The starting design is a 78-residue minibinder that rests its three helices against a helical surface of an LXG domain-containing protein from Pediococcus. All structures and outcomes described here are computed predictions, and none comes from an experiment.

Target sequence: MRANIQTYAGTISKLTEILEQTGDQVDPFFQELKKWMQLGQVADLDQVKLAEIKNQFQLATDNYRSIEKELTEMQAPIKFIGKHQNLKHDYLRYIEECQKMVDTINPEAKKVNAEDFNASEKAQAEIMGQITKTLTRIMNMLLA

Starting design: SNSMTEEDAKLLYKIFKEIDYDALKNEMPDDMTEEDEKKLVDKNAKKMVNLARGHKFPKLKGNKYIKIIHYIVKIILQ

Predicted starting complex, target first:
């Protein structure tokens, strides 16, 4: 029985929208911080500005979390069960890595833990690659 | 002017093939040839482009793969 196919596609559409819009919204702040870090000039940032950047990263992380309950509680249609479990697992790992990056930023000390920041950045990219592959398979299965 | 251009169609075809080939690589039966794999990816990409005709093509700034997936899933829901 395919009673949930349209509902499942709706959830997938919502997830991809969140990924797209949140990524676009946070990217300017991410690029700005990366620029200061690459120049070794984080200590030259205004404390208020660095706090703003950290807040934007936290807002992005919270926005990614907003669909977590829907993803974990959804009973995927039978043919999607395996892909949906992979998607849930990787998405939760992605959120965890986003939170780790937020936690590297210390506005009061005007510091960023660069080693942990870079490790989180790499992990986020790798996990997003896995999410993208899983979403592509789901999309093709919806077309079949 | 709201419809996908031929340049947009070529770009969609290229991007979808990239995503689909990577996604299929470890899931195909061992007895499927590389040529069969390429034919499947090509067939899927052409189907995708045909599905997308008549719809406004999205801006691909940022994560183009997620944007393409979102675009297609929205079309499927219609």
């Amino acid at each position: 029985m395919r009673a949930n196919i349209q509902t499942y596609a709706g959830t997938i559409s919502k997830l991809t929208e969140i990924l797209e819009q949140t990524g676009d919204q946070v990217d300017p702040f991410f690029q700005e911080l990366k620029k200061w870090m690459q120049l070794g000039q984080v200590a030259d940032l205004d404390q208020v500005k660095l706090a703003e950047i950290k807040n934007q990263f936290q807002l992005a992380t919270d926005n990614y979390r907003s669909i977590e309950k829907e993803l974990t509680e959804m009973q995927a249609p039978i043919k999607f069960i395996g892909k949906h479990q992979n998607l849930k697992h990787d998405y939760l790992r992605y959120i965890e890595e986003c939170q780790k990056m937020v936690d590297t930023i210390n506005p009061e000390a005007k510091k960023v833990n660069a080693e942990d920041f870079n490790a989180s950045e790499k992990a986020q990219a790798e996990i997003m690659g896995q999410i993208t592959k899983t979403l592509t398979r789901i999309m093709n299965m919806l077309l079949a | 002017s709201n419809s996908m251009t031929e340049e947009d169609a070529k770009l969609l075809y290229k991007i979808f093939k990239e995503i689909d080939y990577d996604a299929l690589k470890n899931e195909m039966p061992d007895d499927m040839t590389e040529e069969d794999e390429k034919k499947l990816v090509d067939k899927n990409a052409k189907k995708m482009v045909n599905l997308a005709r008549g719809h406004k093509f999205p801006k691909l700034k940022g994560n183009k793969y997620i944007k393409i997936i979102h675009y297609i899933v929205k079309i499927i829901l219609q």

The binder's third helix makes the broadest contact, laying Ile66, Ile69, His70, Val73 and Leu77 along a target surface that includes Ala9, Ile12, Thr16, Leu19, Leu135 and Met139. The second helix brings Met48 against target Met139 and Leu143. The first runs past target Lys133, Thr136 and Asn140, and its Glu27 forms salt bridges with target Lys83 and Arg137. Each variant is compared with the parent sequence, meaning the best design up to that point.

The first mutation, D20L, replaces a first-helix aspartate that hydrogen bonds to target Asn140. It is favored by the calculation and is carried forward. Leu20 now lies against the same asparagine, and the backbone of binder Ala23 gains a hydrogen bond to target Arg137. A carboxylate is costly to withdraw from water, and the original hydrogen bond may repay that cost poorly compared with nonpolar packing.

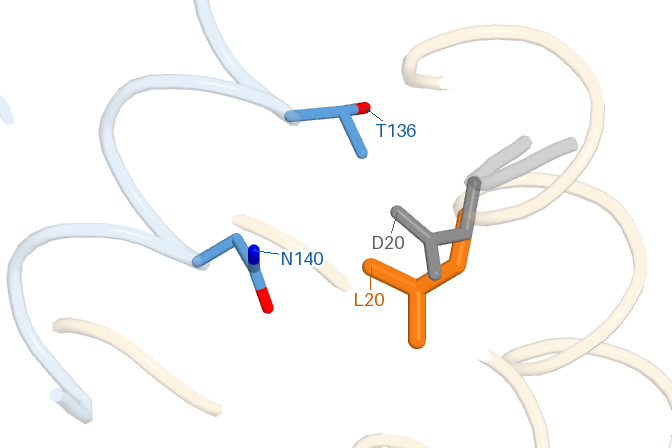
D20L beside target Thr136 and Asn140, with the old side chain in gray, the new one in orange and target residues in blue. Here and below, any dashes link polar atoms that lie close in one sampled model; a bond that most other predictions lack is treated as absent in the text.

In the third helix, K74M removes the charge from a lysine that only grazes target Ser13. The calculation strongly disfavors it. Methionine remains just as peripheral, while binder Ala23, Ile69 and His70 lose contact with target Lys133, Thr136 and Ser13, respectively. The positive charge may matter, but the local contacts do not explain so large a penalty.

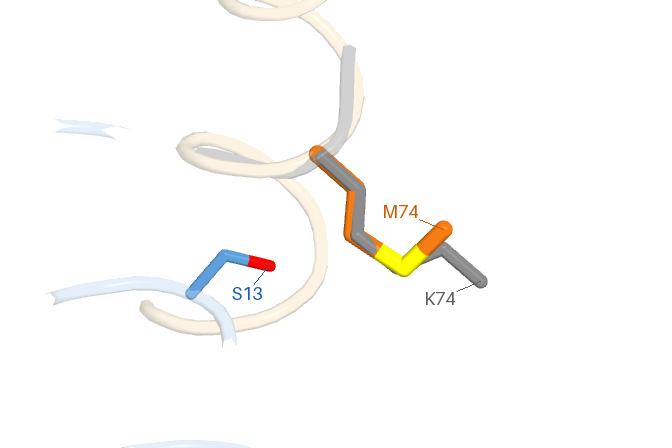
K74M next to target Ser13.

Binder Ala23 sits against target Lys133 and Thr136, its backbone bonded to Arg137, and A23Y puts an aromatic ring at this position. The mutation is predicted to be highly deleterious. Tyrosine leans on Arg137 but keeps none of the alanine's interactions, and binder Glu27 loses its salt bridge to target Lys83. The ring probably needs more room than the close approach of the first helix allows.

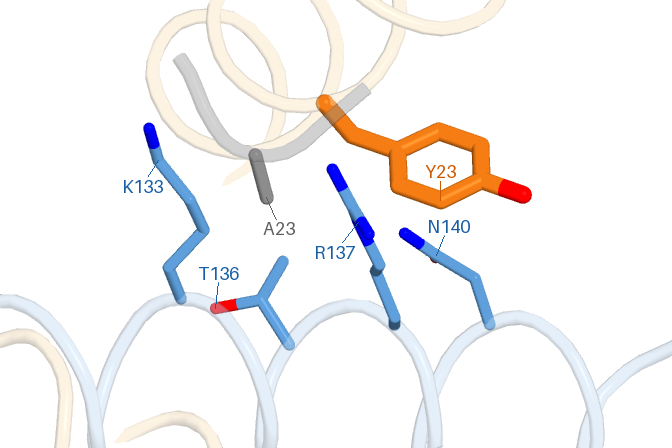
A23Y among target Lys133, Thr136, Arg137 and Asn140.

A23D exchanges the same alanine, beside target Lys133, Thr136 and Arg137, for a short acidic residue. This too is strongly disfavored. Aspartate forms a salt bridge with Arg137 and a hydrogen bond to target Asn140, but binder Leu20 leaves Asn140, and the second helix loses contacts at target Met139 and Leu143. Together, the tyrosine and aspartate results suggest that small size is worth more here than added polar bonds.

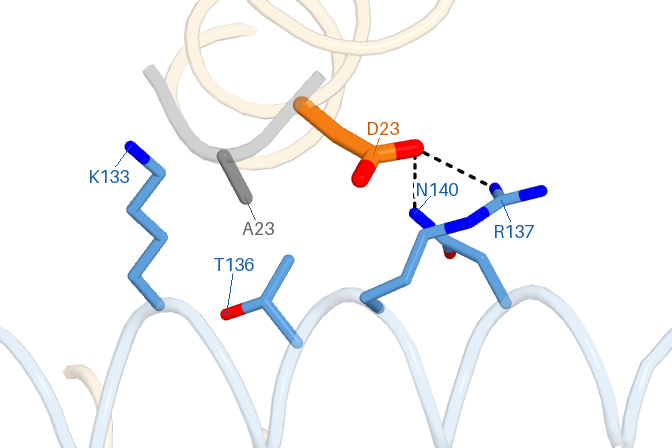
A23D with target Lys133, Thr136, Arg137 and Asn140.

K67N shortens and neutralizes a third-helix lysine that lies along target Glu20 and forms a salt bridge with Asp24. The predicted effect is neutral, and the parent sequence stays as it is. Asn67 hydrogen bonds to Glu20, while binder His70 gives up its own bond to that glutamate and gains one to the backbone of target Ser13. The rearranged polar contacts appear to offset the lost ion pair.

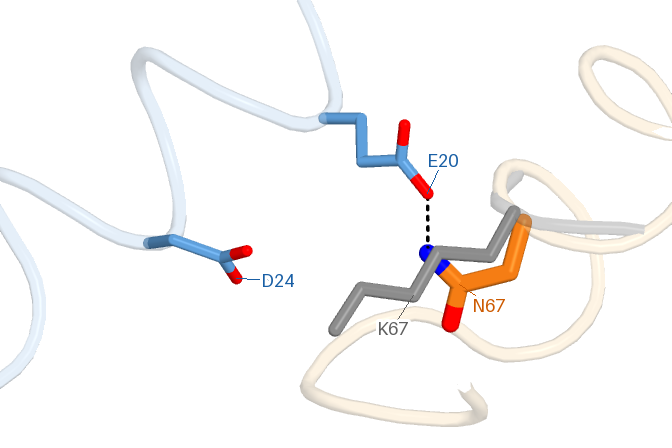
K67N facing target Glu20 and Asp24.

The next variant combines M48G in the second helix with I72L in the third, both at residues that touch target Met139 and Leu143. It is disfavored by a wide margin. Gly48 makes no lasting contact with the target, and Leu72 retains only Met139. Glycine removes nonpolar surface and tends to destabilize helices, which makes it the likelier cause, although the two mutations are not examined separately.

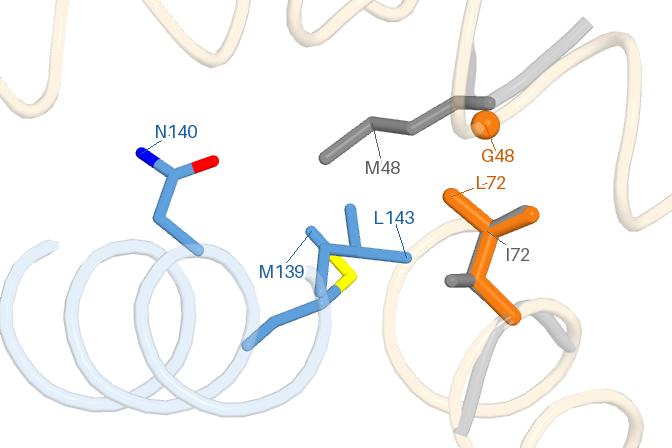
M48G and I72L near target Met139, Asn140 and Leu143.

I19M and N26D arrive together in the first helix, where Ile19 rests on target Thr136 and Asn26 has no consistent partner. The pair is predicted to be beneficial, and both enter the parent sequence. The new contacts are faint: Met19 brushes target Thr136 and Met139, and Asp26 just reaches target Lys133 and Arg137. An acid near these basic residues may improve charge complementarity, and flexible methionine may ease the fit, but neither can be credited alone.

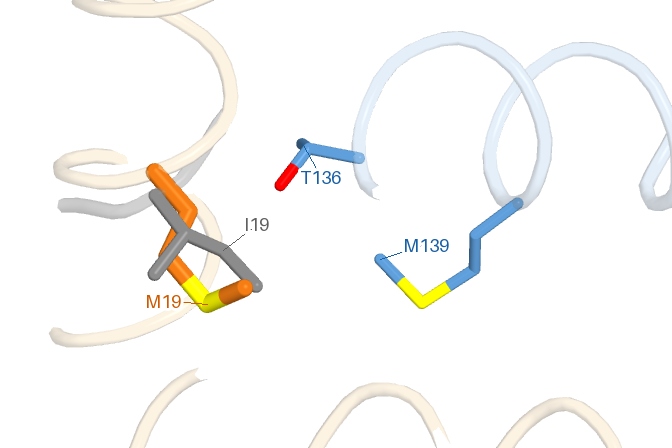
I19M beside target Thr136 and Met139.

L20A trims the binder leucine that covers target Asn140 down to a methyl side chain. The calculation disfavors the change. Ala20 has no stable contact with the target, and the hydrogen bond from binder Asn44 to Asn140 also disappears. Since leucine outperforms both alanine and aspartate, its advantage probably comes from nonpolar reach and not merely from the absence of a charge.

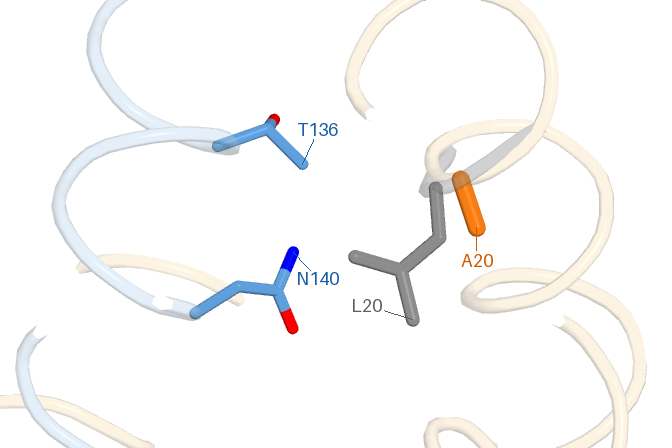
L20A with target Thr136 and Asn140.

E27D shortens the binder glutamate that pairs with target Lys83 and Arg137, and the accompanying I66L reshapes a side chain set among target Thr16, Leu19, Glu20 and Met128. The combination is predicted to be deleterious. Asp27 preserves the salt bridges, whereas Leu66 keeps Leu19 and Met128 but loses Thr16 and Glu20. This points to the shape of isoleucine as the more important feature, without excluding a cost from the shorter acid.

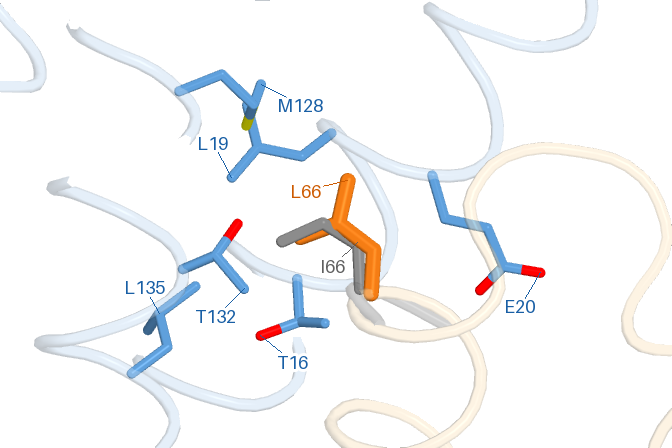
I66L among target Thr16, Leu19, Glu20, Met128, Thr132 and Leu135.

Near the end of the third helix, I76V takes one carbon from a residue touching target Leu142 and Leu143. The calculation registers essentially no change, so isoleucine is retained. Valine reaches only Leu143, which binder Ile72 now contacts as well. Neighboring nonpolar side chains seem able to make up for a small loss of volume here.

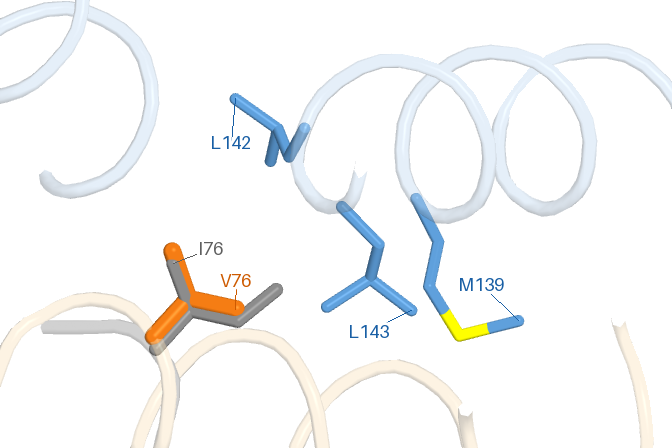
I76V near target Met139, Leu142 and Leu143.

H70R replaces a binder histidine that lies over target Ser13, Thr16 and Glu17 and hydrogen bonds to Glu20. This variant is predicted to be neutral and is not carried forward. Arginine forms salt bridges with Glu17 and Glu20 and stays against Thr16, but no longer rests on Ser13. Surface ion pairs compete with hydration, which may be why the new ones bring no net gain.

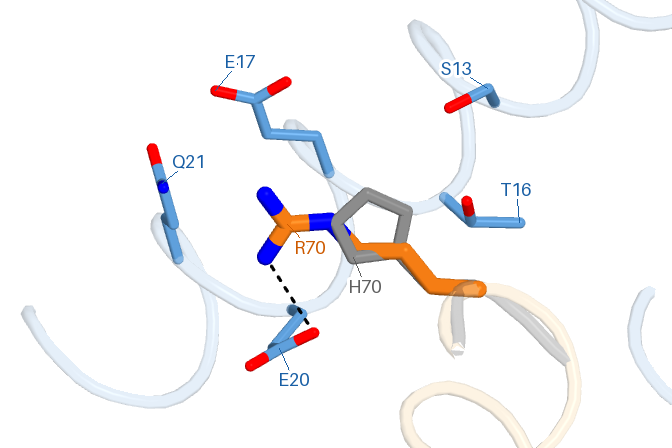
H70R facing target Ser13, Thr16, Glu17, Glu20 and Gln21.

In the loop before the third helix, G62K adds a long basic side chain to a glycine in marginal contact with target Asp24. The mutation is disfavored. Lys62 finds no steady partner, and the existing salt bridge between binder Lys67 and Asp24 is lost. Glycine allows backbone angles that other residues adopt with difficulty, so the loop may depend on it to position the following helix.

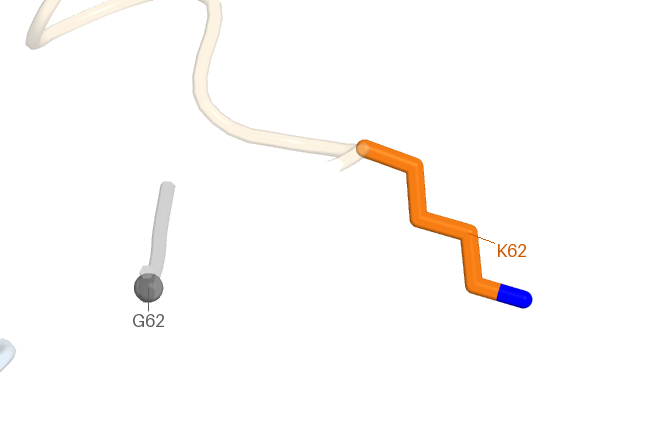
G62K, with the earlier binder superimposed on the new pose and no target residue near enough to be drawn.

L20V and I66N together alter the binder leucine on target Asn140 and the isoleucine against target Thr16, Leu19, Glu20 and Met128. The result is predicted to be severely deleterious. No reliable placement of the binder emerges, so new contacts cannot be assigned. A polar amide at a largely nonpolar site and a shorter residue at position 20 could both contribute, in keeping with the earlier variants at these positions.

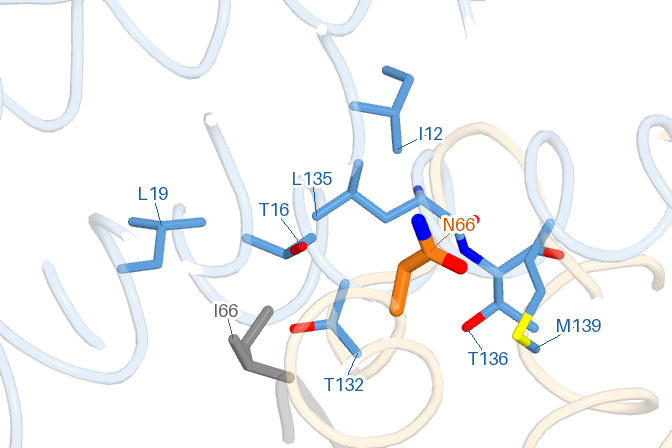
I66N, with the variant superimposed on the earlier design's pose, among target Ile12, Thr16, Leu19, Thr132, Leu135, Thr136 and Met139.

Another variant joins N44F, at a second-helix asparagine that hydrogen bonds to target Asn140, with K74R, at the lysine skimming target Ser13. It is neither favored nor disfavored, and the parent sequence stands. Phe44 substitutes packing against Asn140 for the hydrogen bond, while Arg74 stays at the fringe of Ser13. The contrast with K74M fits a preference for positive charge at position 74, though opposing effects of the two mutations could also cancel.

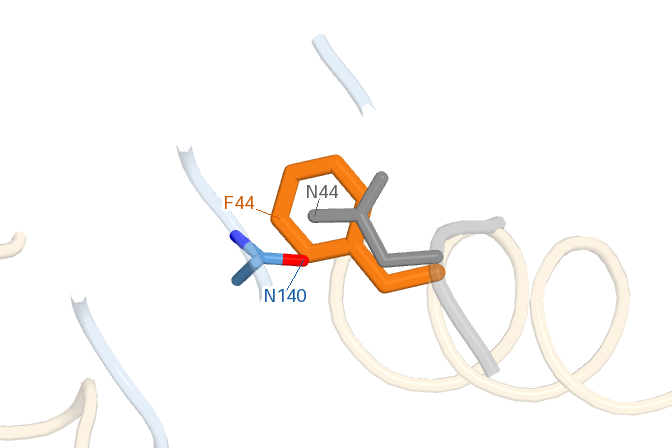
N44F beside target Asn140.

F16L exchanges a first-helix phenylalanine, in only glancing contact with target Met139, for a smaller aliphatic residue. The calculation favors it, and it joins the parent sequence. Leu16 touches Met139 just as lightly, while binder Lys47 loses its hydrogen bond to the backbone of target Leu143 and binder Ile76 loses contact with the same residue. These changes do not account for the gain; a better fit among the binder's own helices is one possibility.

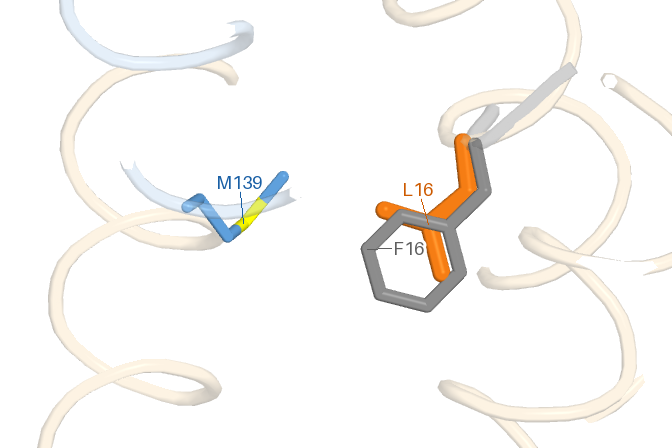
F16L next to target Met139.

V73F enlarges a third-helix valine surrounded by target Ala9, Ile12, Ser13, Met139 and Leu142. The prediction is neutral, and valine stays. Phenylalanine meets the same target residues; elsewhere, binder Leu51 and Ile76 gain contact with target Leu143 as binder Ile66 and Ile69 lose it with target Thr16. The interface seems to accommodate the ring by trading contact at one end for contact at the other.

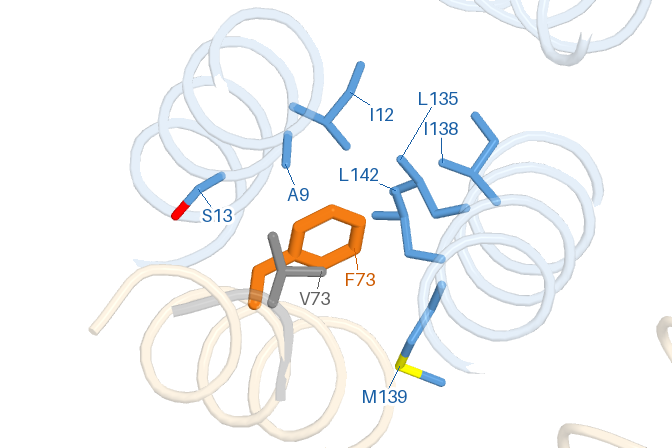
V73F among target Ala9, Ile12, Ser13, Leu135, Ile138, Met139 and Leu142.

The best design overall carries F16L, I19M, D20L and N26D. The calculation favors it greatly over the starting design and models its interface with confidence.

Final design: SNSMTEEDAKLLYKILKEMLYDALKDEMPDDMTEEDEKKLVDKNAKKMVNLARGHKFPKLKGNKYIKIIHYIVKIILQ

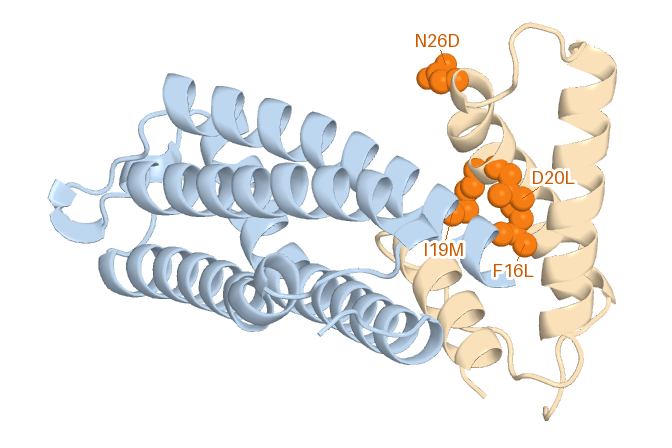
The whole final complex, with the target in pale blue, the binder in pale orange and the side chains that differ from the start as orange spheres.

Against this target, the predictions favor a largely nonpolar face, formed by binder Met48, Ile66, Ile69, Ile72, Val73, Ile76 and Leu77, that covers the target from Ala9 to Leu19 and from Met128 to Leu143. On the binder's first helix they favor leucine at position 20 against target Asn140, a side chain as small as alanine at 23, and an acid at 27 facing target Lys83 and Arg137. Leucine is preferred to phenylalanine at 16, and Met19 and Asp26 are supported as a pair. Binder positions 67, 70, 73 and 76 accept the alternatives tried without predicted benefit, as does 44 when changed along with K74R.

The changes to avoid in the binder are bulk or negative charge at 23, alanine or aspartate at 20, lysine in place of the loop glycine at 62, and methionine in place of the basic residue at 74. Paired mutations also argue, less directly, for keeping Met48 and Ile66. A new salt bridge is not sufficient for a predicted gain, particularly where it comes at the expense of existing packing.